Interviewer: How does a small protein hold on to a surface where greasy methionine, isoleucine and phenylalanine side chains lie beside polar groups and a glycine-rich stretch that offers little but backbone? That is the problem at this site on a bacterial phosphotransferase system EIIB component type 2/3 domain-containing protein.

The target sequence is: MRIKSIMCCCGGGVGSSFIVQMNVESLLKKHGIEGVSVDHVSVSEISMHKVDLYVVGSDLAPFLKDKPRVVTLDNIMSMPELEEKPLAAFAAAEAE

The starting minibinder, 85 residues long, is: GPKENPTPEEAAIQRDKLRKLIRELRRFVPPEAADEARAAVRRGDIDAVRRIAEQYRDNPDAVAILMFMVYLLTRYGPGDHLKEV

Co-folded model of the target and the binder:
């Protein structure tokens, strides 16, 4: 399947969740990936949204057990982690 | 870890991220503080950005954004790309 929507969230708040969104958008642009909606939401709302991919701080994983594609970040400031994990999720989705 | 030297493409990405961070910062601080943060970023003045973060230490969203600006400035030194922020 083709990923068309991504929802980002960090337990540190709205500012940290925006940082995740900003870095995901930057990654997509760097790799020429277009047509993907990226947003961020609060911790209390993350499980209510239906998107193709969730990119979240690893502390939030228990709230997303029922979701099909979840990328967890141990450090939202780690550029290798931010590049490797979302791209692997895109590749895995393509293979479906 | 940090890269040794950013390419022109990587510098453009960092400049664009700093622009976005300043835009988002305006949601959490008065216009004057966001303008001051932008001016500090354009000068590469990391200590000025830290002082603004301390001024707003009771606002965790503002602190997160300002400290990520500090991170980006620390990782890449001053250069012409900052003058475009």

Designer: Every structure and outcome here is computed, and none rests on a binding measurement. The binder approaches with its first and fourth helices. Each step makes one replacement in the current lead, the best design so far, and is judged against it.

Interviewer: What does changing the binder's lysine 17 to histidine do?

Designer: Predicted affinity falls. Lys17, on the first helix, rests against the target's Met22 and hydrogen-bonds to its Asn23. Histidine keeps the Met22 contact but bonds to the target's Ser26 instead, apparently a poorer arrangement. The starting design remains the current lead.

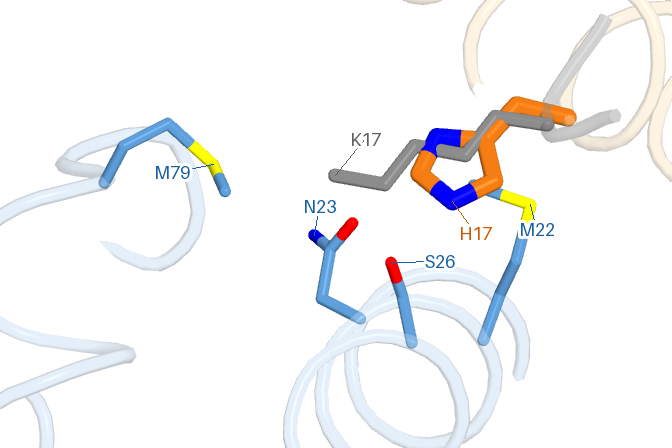
Lysine 17 to histidine, with the old side chain in gray, the new one in orange, and target residues Met22, Asn23, Ser26 and Met79 in blue. Dashes in these pictures mark polar contacts in a single prediction; some don't hold up in repeat predictions, and the text doesn't count them.

Interviewer: And lysine 17 to serine?

Designer: Predicted affinity falls sharply, and no reliable bound arrangement emerges. Serine can form hydrogen bonds, but it is probably too short to lie along the target's Met22 and reach Asn23 as lysine does.

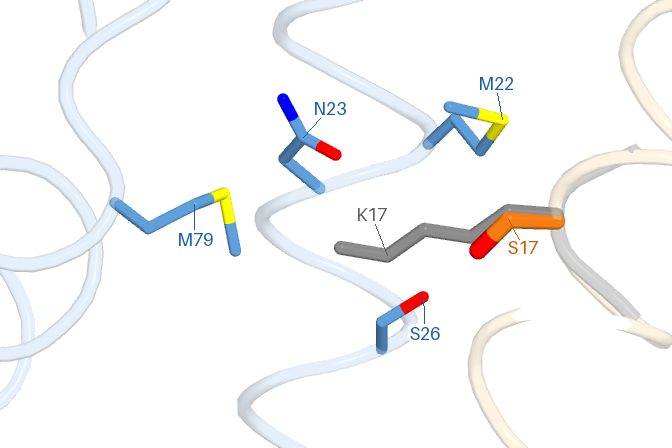
Lysine 17 to serine, beside target residues Met22, Asn23, Ser26 and Met79.

Interviewer: On the fourth helix, what about phenylalanine 68 to glutamate?

Designer: That is predicted to be severely damaging. Phe68 sits among the target's Ile19, Met22, Asn23 and Met77, and the variant cannot be placed with confidence. Burying a carboxylate in this largely nonpolar patch would likely strip away its water with little in return.

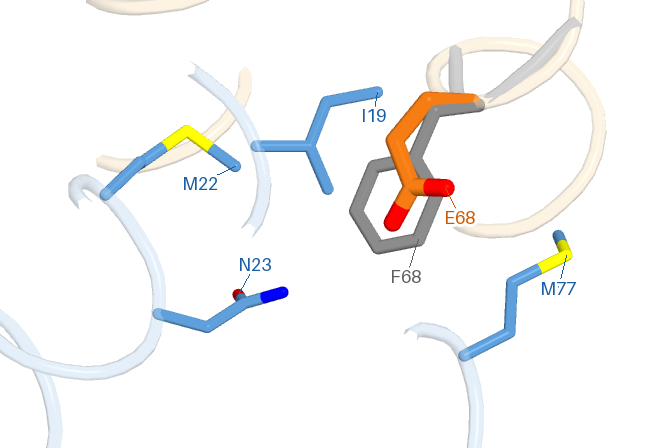
Phenylalanine 68 to glutamate, overlaid on the earlier design's pose, with target residues Ile19, Met22, Asn23 and Met77.

Interviewer: How does lysine 20 to histidine fare?

Designer: The variant is far less likely to bind, by the model. Lys20, on the first helix, leans on the target's Met22, whereas with histidine the docking is uncertain. A short, polar ring may be a poor substitute for the aliphatic part of lysine.

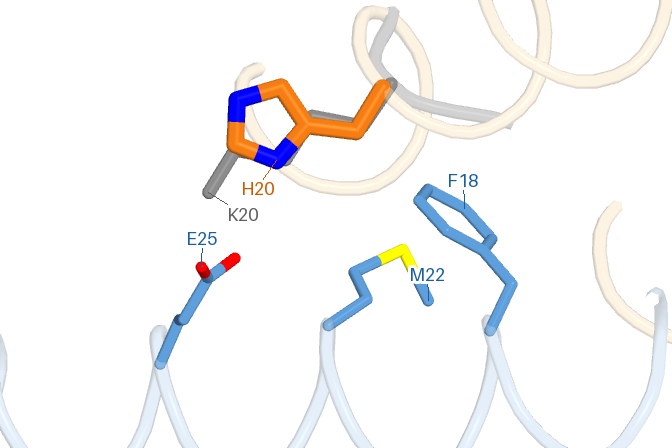
Lysine 20 to histidine, near target residues Phe18, Met22 and Glu25.

Interviewer: What follows from aspartate 61 to isoleucine?

Designer: It is predicted to destabilize the complex greatly. Asp61, on the fourth helix, nestles against the target's Gly15 and hydrogen-bonds to the backbone of Val14 and Gly15. Backbone amides at the start of a helix often welcome a carboxylate. Isoleucine's side chain cannot accept such bonds, which may explain why no convincing complex forms.

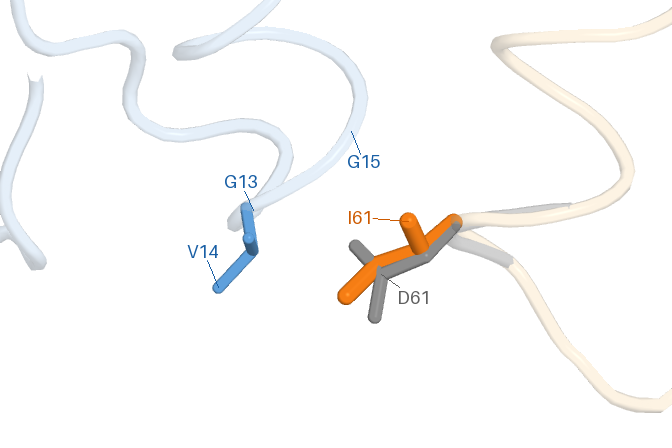
Aspartate 61 to isoleucine, overlaid on the earlier design's pose, with target residues Gly13, Val14 and Gly15.

Interviewer: And leucine 21 to valine, on the first helix?

Designer: Predicted affinity decreases steeply, leaving the binding geometry unresolved. Leu21 also touches the target's Met22. Valine is nonpolar too, but it is shorter and less suited to a helix, so reach or shape seems to matter here.

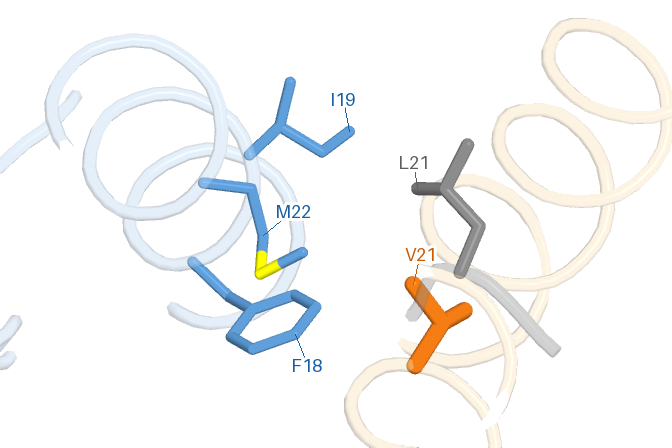
Leucine 21 to valine, facing target residues Phe18, Ile19 and Met22.

Interviewer: What happens with phenylalanine 68 to alanine?

Designer: Binding becomes much less likely, by the model, and the binder has no dependable placement. A methyl group presumably leaves empty most of the space that the ring fills between the target's Ile19, Met22 and Met77.

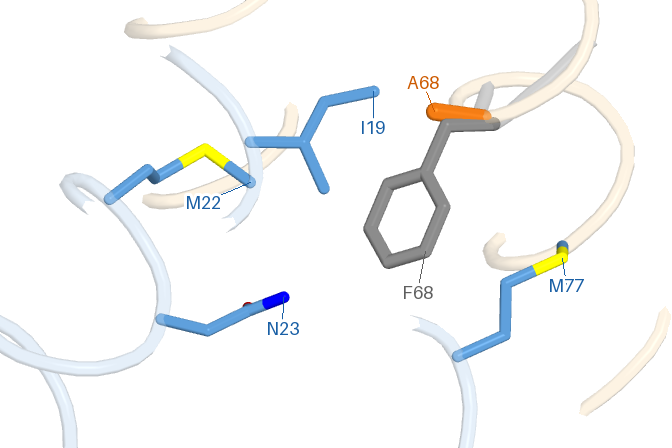
Phenylalanine 68 to alanine, overlaid on the earlier design's pose, with target residues Ile19, Met22, Asn23 and Met77.

Interviewer: What about lysine 17 to alanine?

Designer: This replacement is predicted to be very damaging, with no trustworthy bound structure. Alanine suits a helix, so the likelier cause is the loss of lysine's reach to the target's Met22 and Asn23.

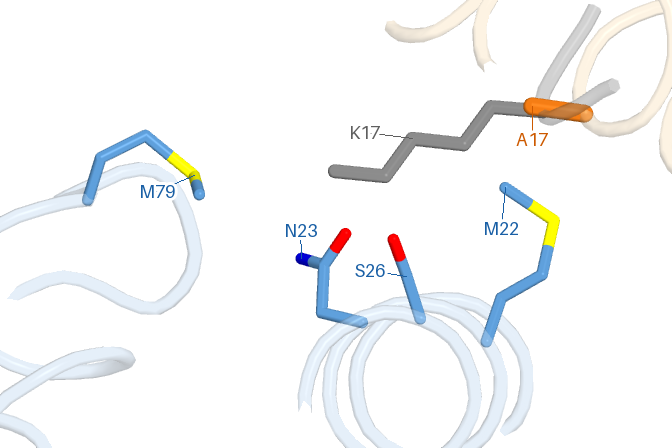
Lysine 17 to alanine, with target residues Met22, Asn23, Ser26 and Met79.

Interviewer: And lysine 17 to leucine?

Designer: Predicted affinity again falls a long way, and the docking is unclear. Leucine could in principle cover the target's Met22, but its side chain cannot hydrogen-bond to Asn23, suggesting that nonpolar bulk alone is insufficient. The starting design is still the current lead.

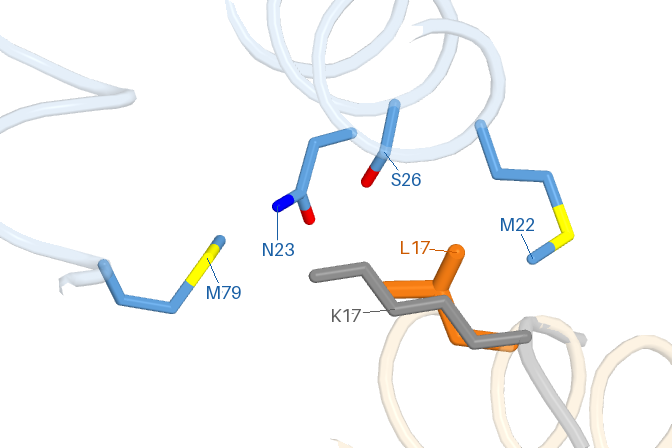
Lysine 17 to leucine, near target residues Met22, Asn23, Ser26 and Met79.

Interviewer: What does isoleucine 65 to leucine do?

Designer: Predicted affinity rises. Ile65, on the fourth helix, lies against the target's Gly15, and leucine keeps that contact while also reaching Ile19. Moving the branch one carbon outward seems to put the same bulk where the target can use it. This variant becomes the current lead.

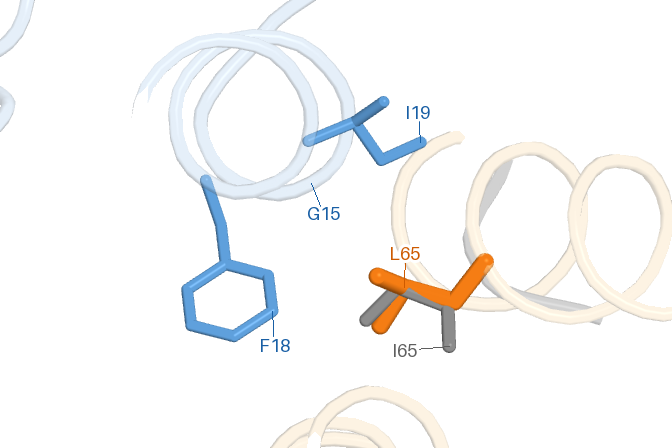
Isoleucine 65 to leucine, beside target residues Gly15, Phe18 and Ile19.

Interviewer: How does phenylalanine 68 to histidine compare with that?

Designer: It is predicted to be tolerated, with about the same affinity. Histidine retains the target's Ile19 and Met77 and hydrogen-bonds to Asn23, but gives up Met22, while the binder's Asp61 loses its packing against the target's Val14. The gains and losses may roughly cancel. The current lead keeps Phe68.

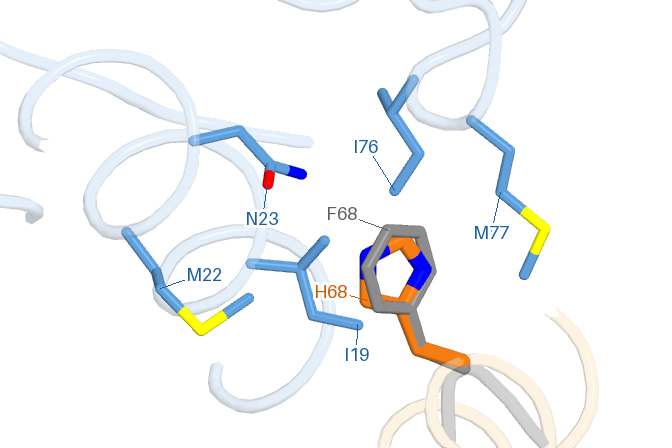
Phenylalanine 68 to histidine, among target residues Ile19, Met22, Asn23, Ile76 and Met77.

Interviewer: What about lysine 20 to glutamate?

Designer: That is predicted to destabilize the complex severely. In the current lead, Lys20 touches the target's Phe18 and Met22 and forms a salt bridge with Glu25. The variant has no well-defined placement, plausibly because it puts a negative charge near Glu25 and beside nonpolar surface. Lysine stays.

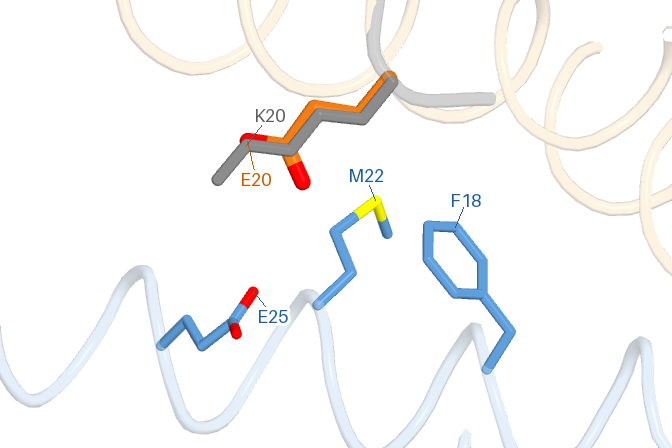
Lysine 20 to glutamate, with target residues Phe18, Met22 and Glu25.

Interviewer: And phenylalanine 68 to leucine?

Designer: Predicted affinity decreases greatly, so Phe68 is retained. No reliable interface replaces the ring's contacts with the target's Ile19, Met22, Asn23 and Met77. Since histidine is tolerated while leucine, alanine and glutamate are not, a flat aromatic ring appears to count for more than greasiness.

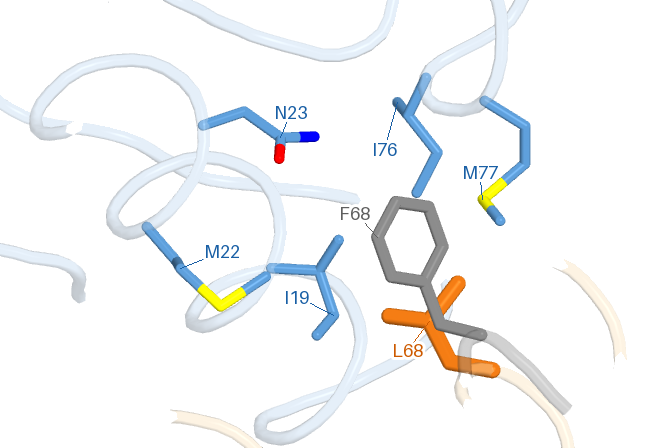
Phenylalanine 68 to leucine, among target residues Ile19, Met22, Asn23, Ile76 and Met77.

Interviewer: How does leucine 21 to tyrosine turn out?

Designer: By the model, this variant is much less likely to bind, and its position on the target is uncertain. A large ring may crowd the spot where leucine meets the target's Met22. Together with the valine result, that suggests a narrow tolerance for size and shape. Leu21 stays.

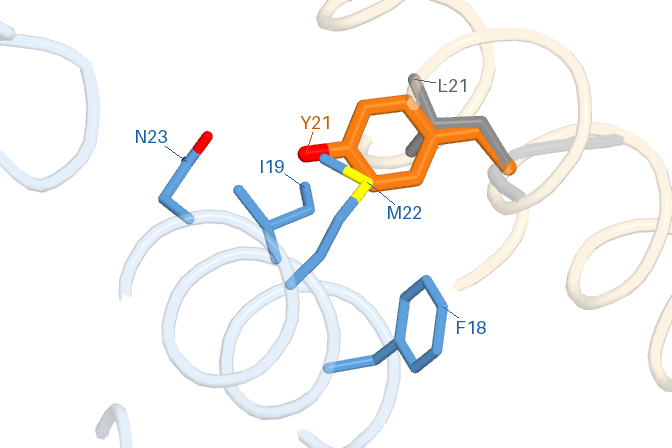
Leucine 21 to tyrosine, overlaid on the earlier design's pose, with target residues Phe18, Ile19, Met22 and Asn23.

Interviewer: What comes of arginine 75 to tyrosine?

Designer: This step is predicted to be advantageous, and Tyr75 joins Leu65 in the current lead. At this position on the fourth helix, both side chains touch the target's Met79, so the contacts do not explain the gain. Aromatic rings often pair well with methionine, which is one possible reason.

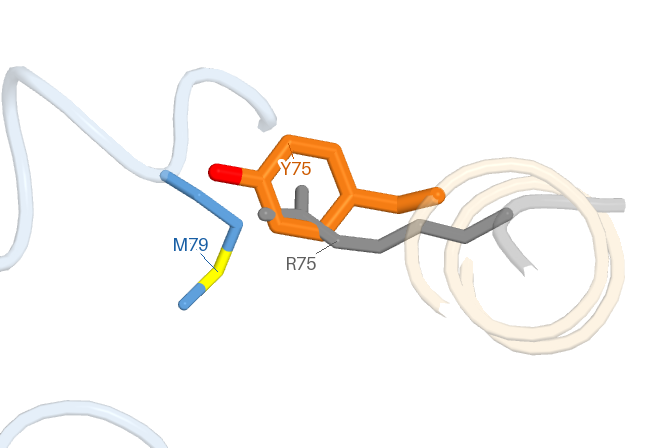
Arginine 75 to tyrosine, beside target residue Met79.

Interviewer: And tyrosine 71 to valine, on the same helix?

Designer: Predicted affinity increases. Tyr71 lies against the target's Met77 and Met79 and hydrogen-bonds to their backbone, whereas valine only grazes them. Meanwhile, the binder's Phe68 gains contact with the target's Leu82. The smaller side chain may let that ring settle more fully, outweighing the lost bonds. Val71 is carried forward.

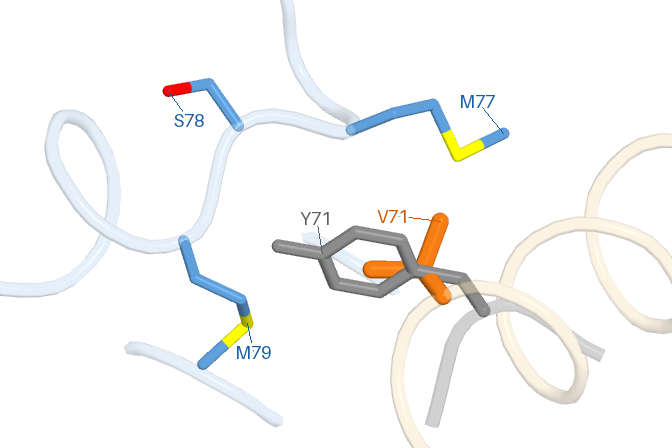
Tyrosine 71 to valine, near target residues Met77, Ser78 and Met79.

Interviewer: What does lysine 17 to glutamate do?

Designer: Predicted affinity falls sharply, and the current lead keeps lysine. Glutamate touches the target's Met22 and Ser26 and trades the Asn23 hydrogen bond for one to Ser26, while the binder's Val71 gains contact with the target's Met77. Histidine makes a similar trade at less cost in the starting design, so the reversed charge may add a penalty.

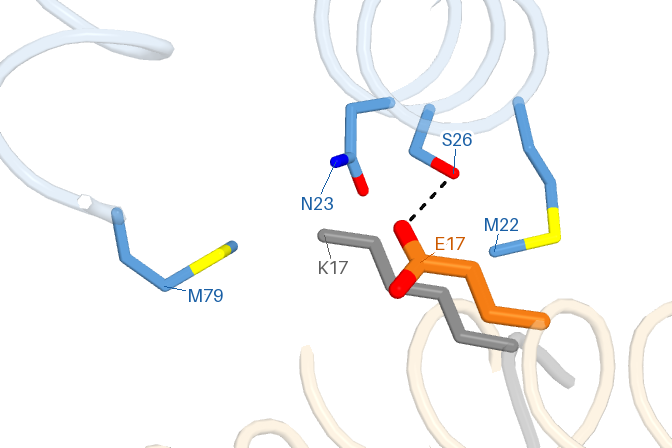
Lysine 17 to glutamate, with target residues Met22, Asn23, Ser26 and Met79.

Interviewer: And lysine 20 to isoleucine?

Designer: Predicted affinity is essentially unchanged. In the current lead, Lys20 contacts only the target's Met22. Isoleucine adds Phe18, but the binder's Leu21 loses that same partner, and its Phe28 loses the target's Val14. Aliphatic surface thus seems sufficient here without a positive charge. The replacement is not carried forward.

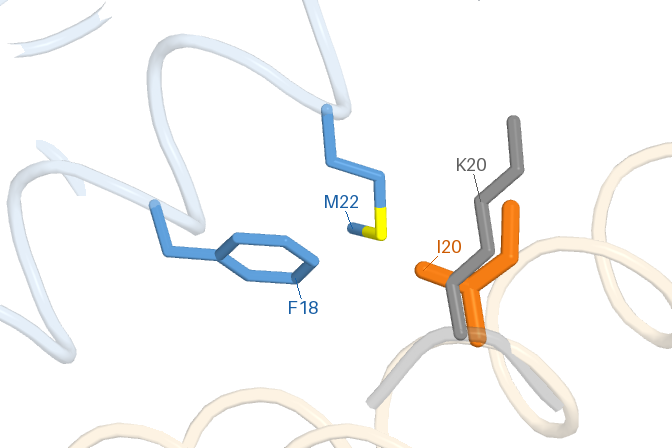
Lysine 20 to isoleucine, beside target residues Phe18 and Met22.

Interviewer: Which design ranks highest overall?

Designer: The one combining isoleucine 65 to leucine, tyrosine 71 to valine and arginine 75 to tyrosine. It is far more likely to bind than the start, by the model, and its interface is predicted with confidence.

Its sequence is: GPKENPTPEEAAIQRDKLRKLIRELRRFVPPEAADEARAAVRRGDIDAVRRIAEQYRDNPDAVALLMFMVVLLTYYGPGDHLKEV

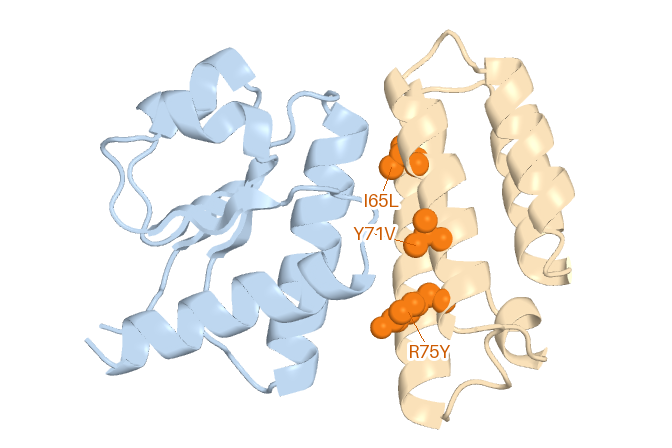
The whole final complex, with the target in pale blue, the binder in pale orange and the side chains that differ from the start as orange spheres.

Interviewer: So what does this target want from a binder?

Designer: On the first helix, the predictions favor lysine at 17, long enough to cross the target's Met22 and bond to Asn23, and leucine at 21, fitted against the target's Phe18 and Met22. Position 20 accepts the aliphatic surface of lysine or isoleucine. The binder's Glu24 and Phe28 meet the target's Phe18 and Val14 respectively, though no replacement tests them.

On the fourth helix, they favor aspartate at 61 for the backbone of the target's Val14 and Gly15, leucine at 65 to reach its Ile19, and an aromatic ring at 68 for the methionine-rich patch. Valine is preferred to tyrosine at 71, despite the hydrogen bonds given up. Tyrosine suits 75, where in the final design it touches the target's Met79 and hydrogen-bonds to Glu83.

The predictions argue against glutamate at 17, 20 or 68, histidine at 17 or 20, short or purely nonpolar side chains at 17, a greasy residue at 61, resizing Leu21, and removing the ring at 68.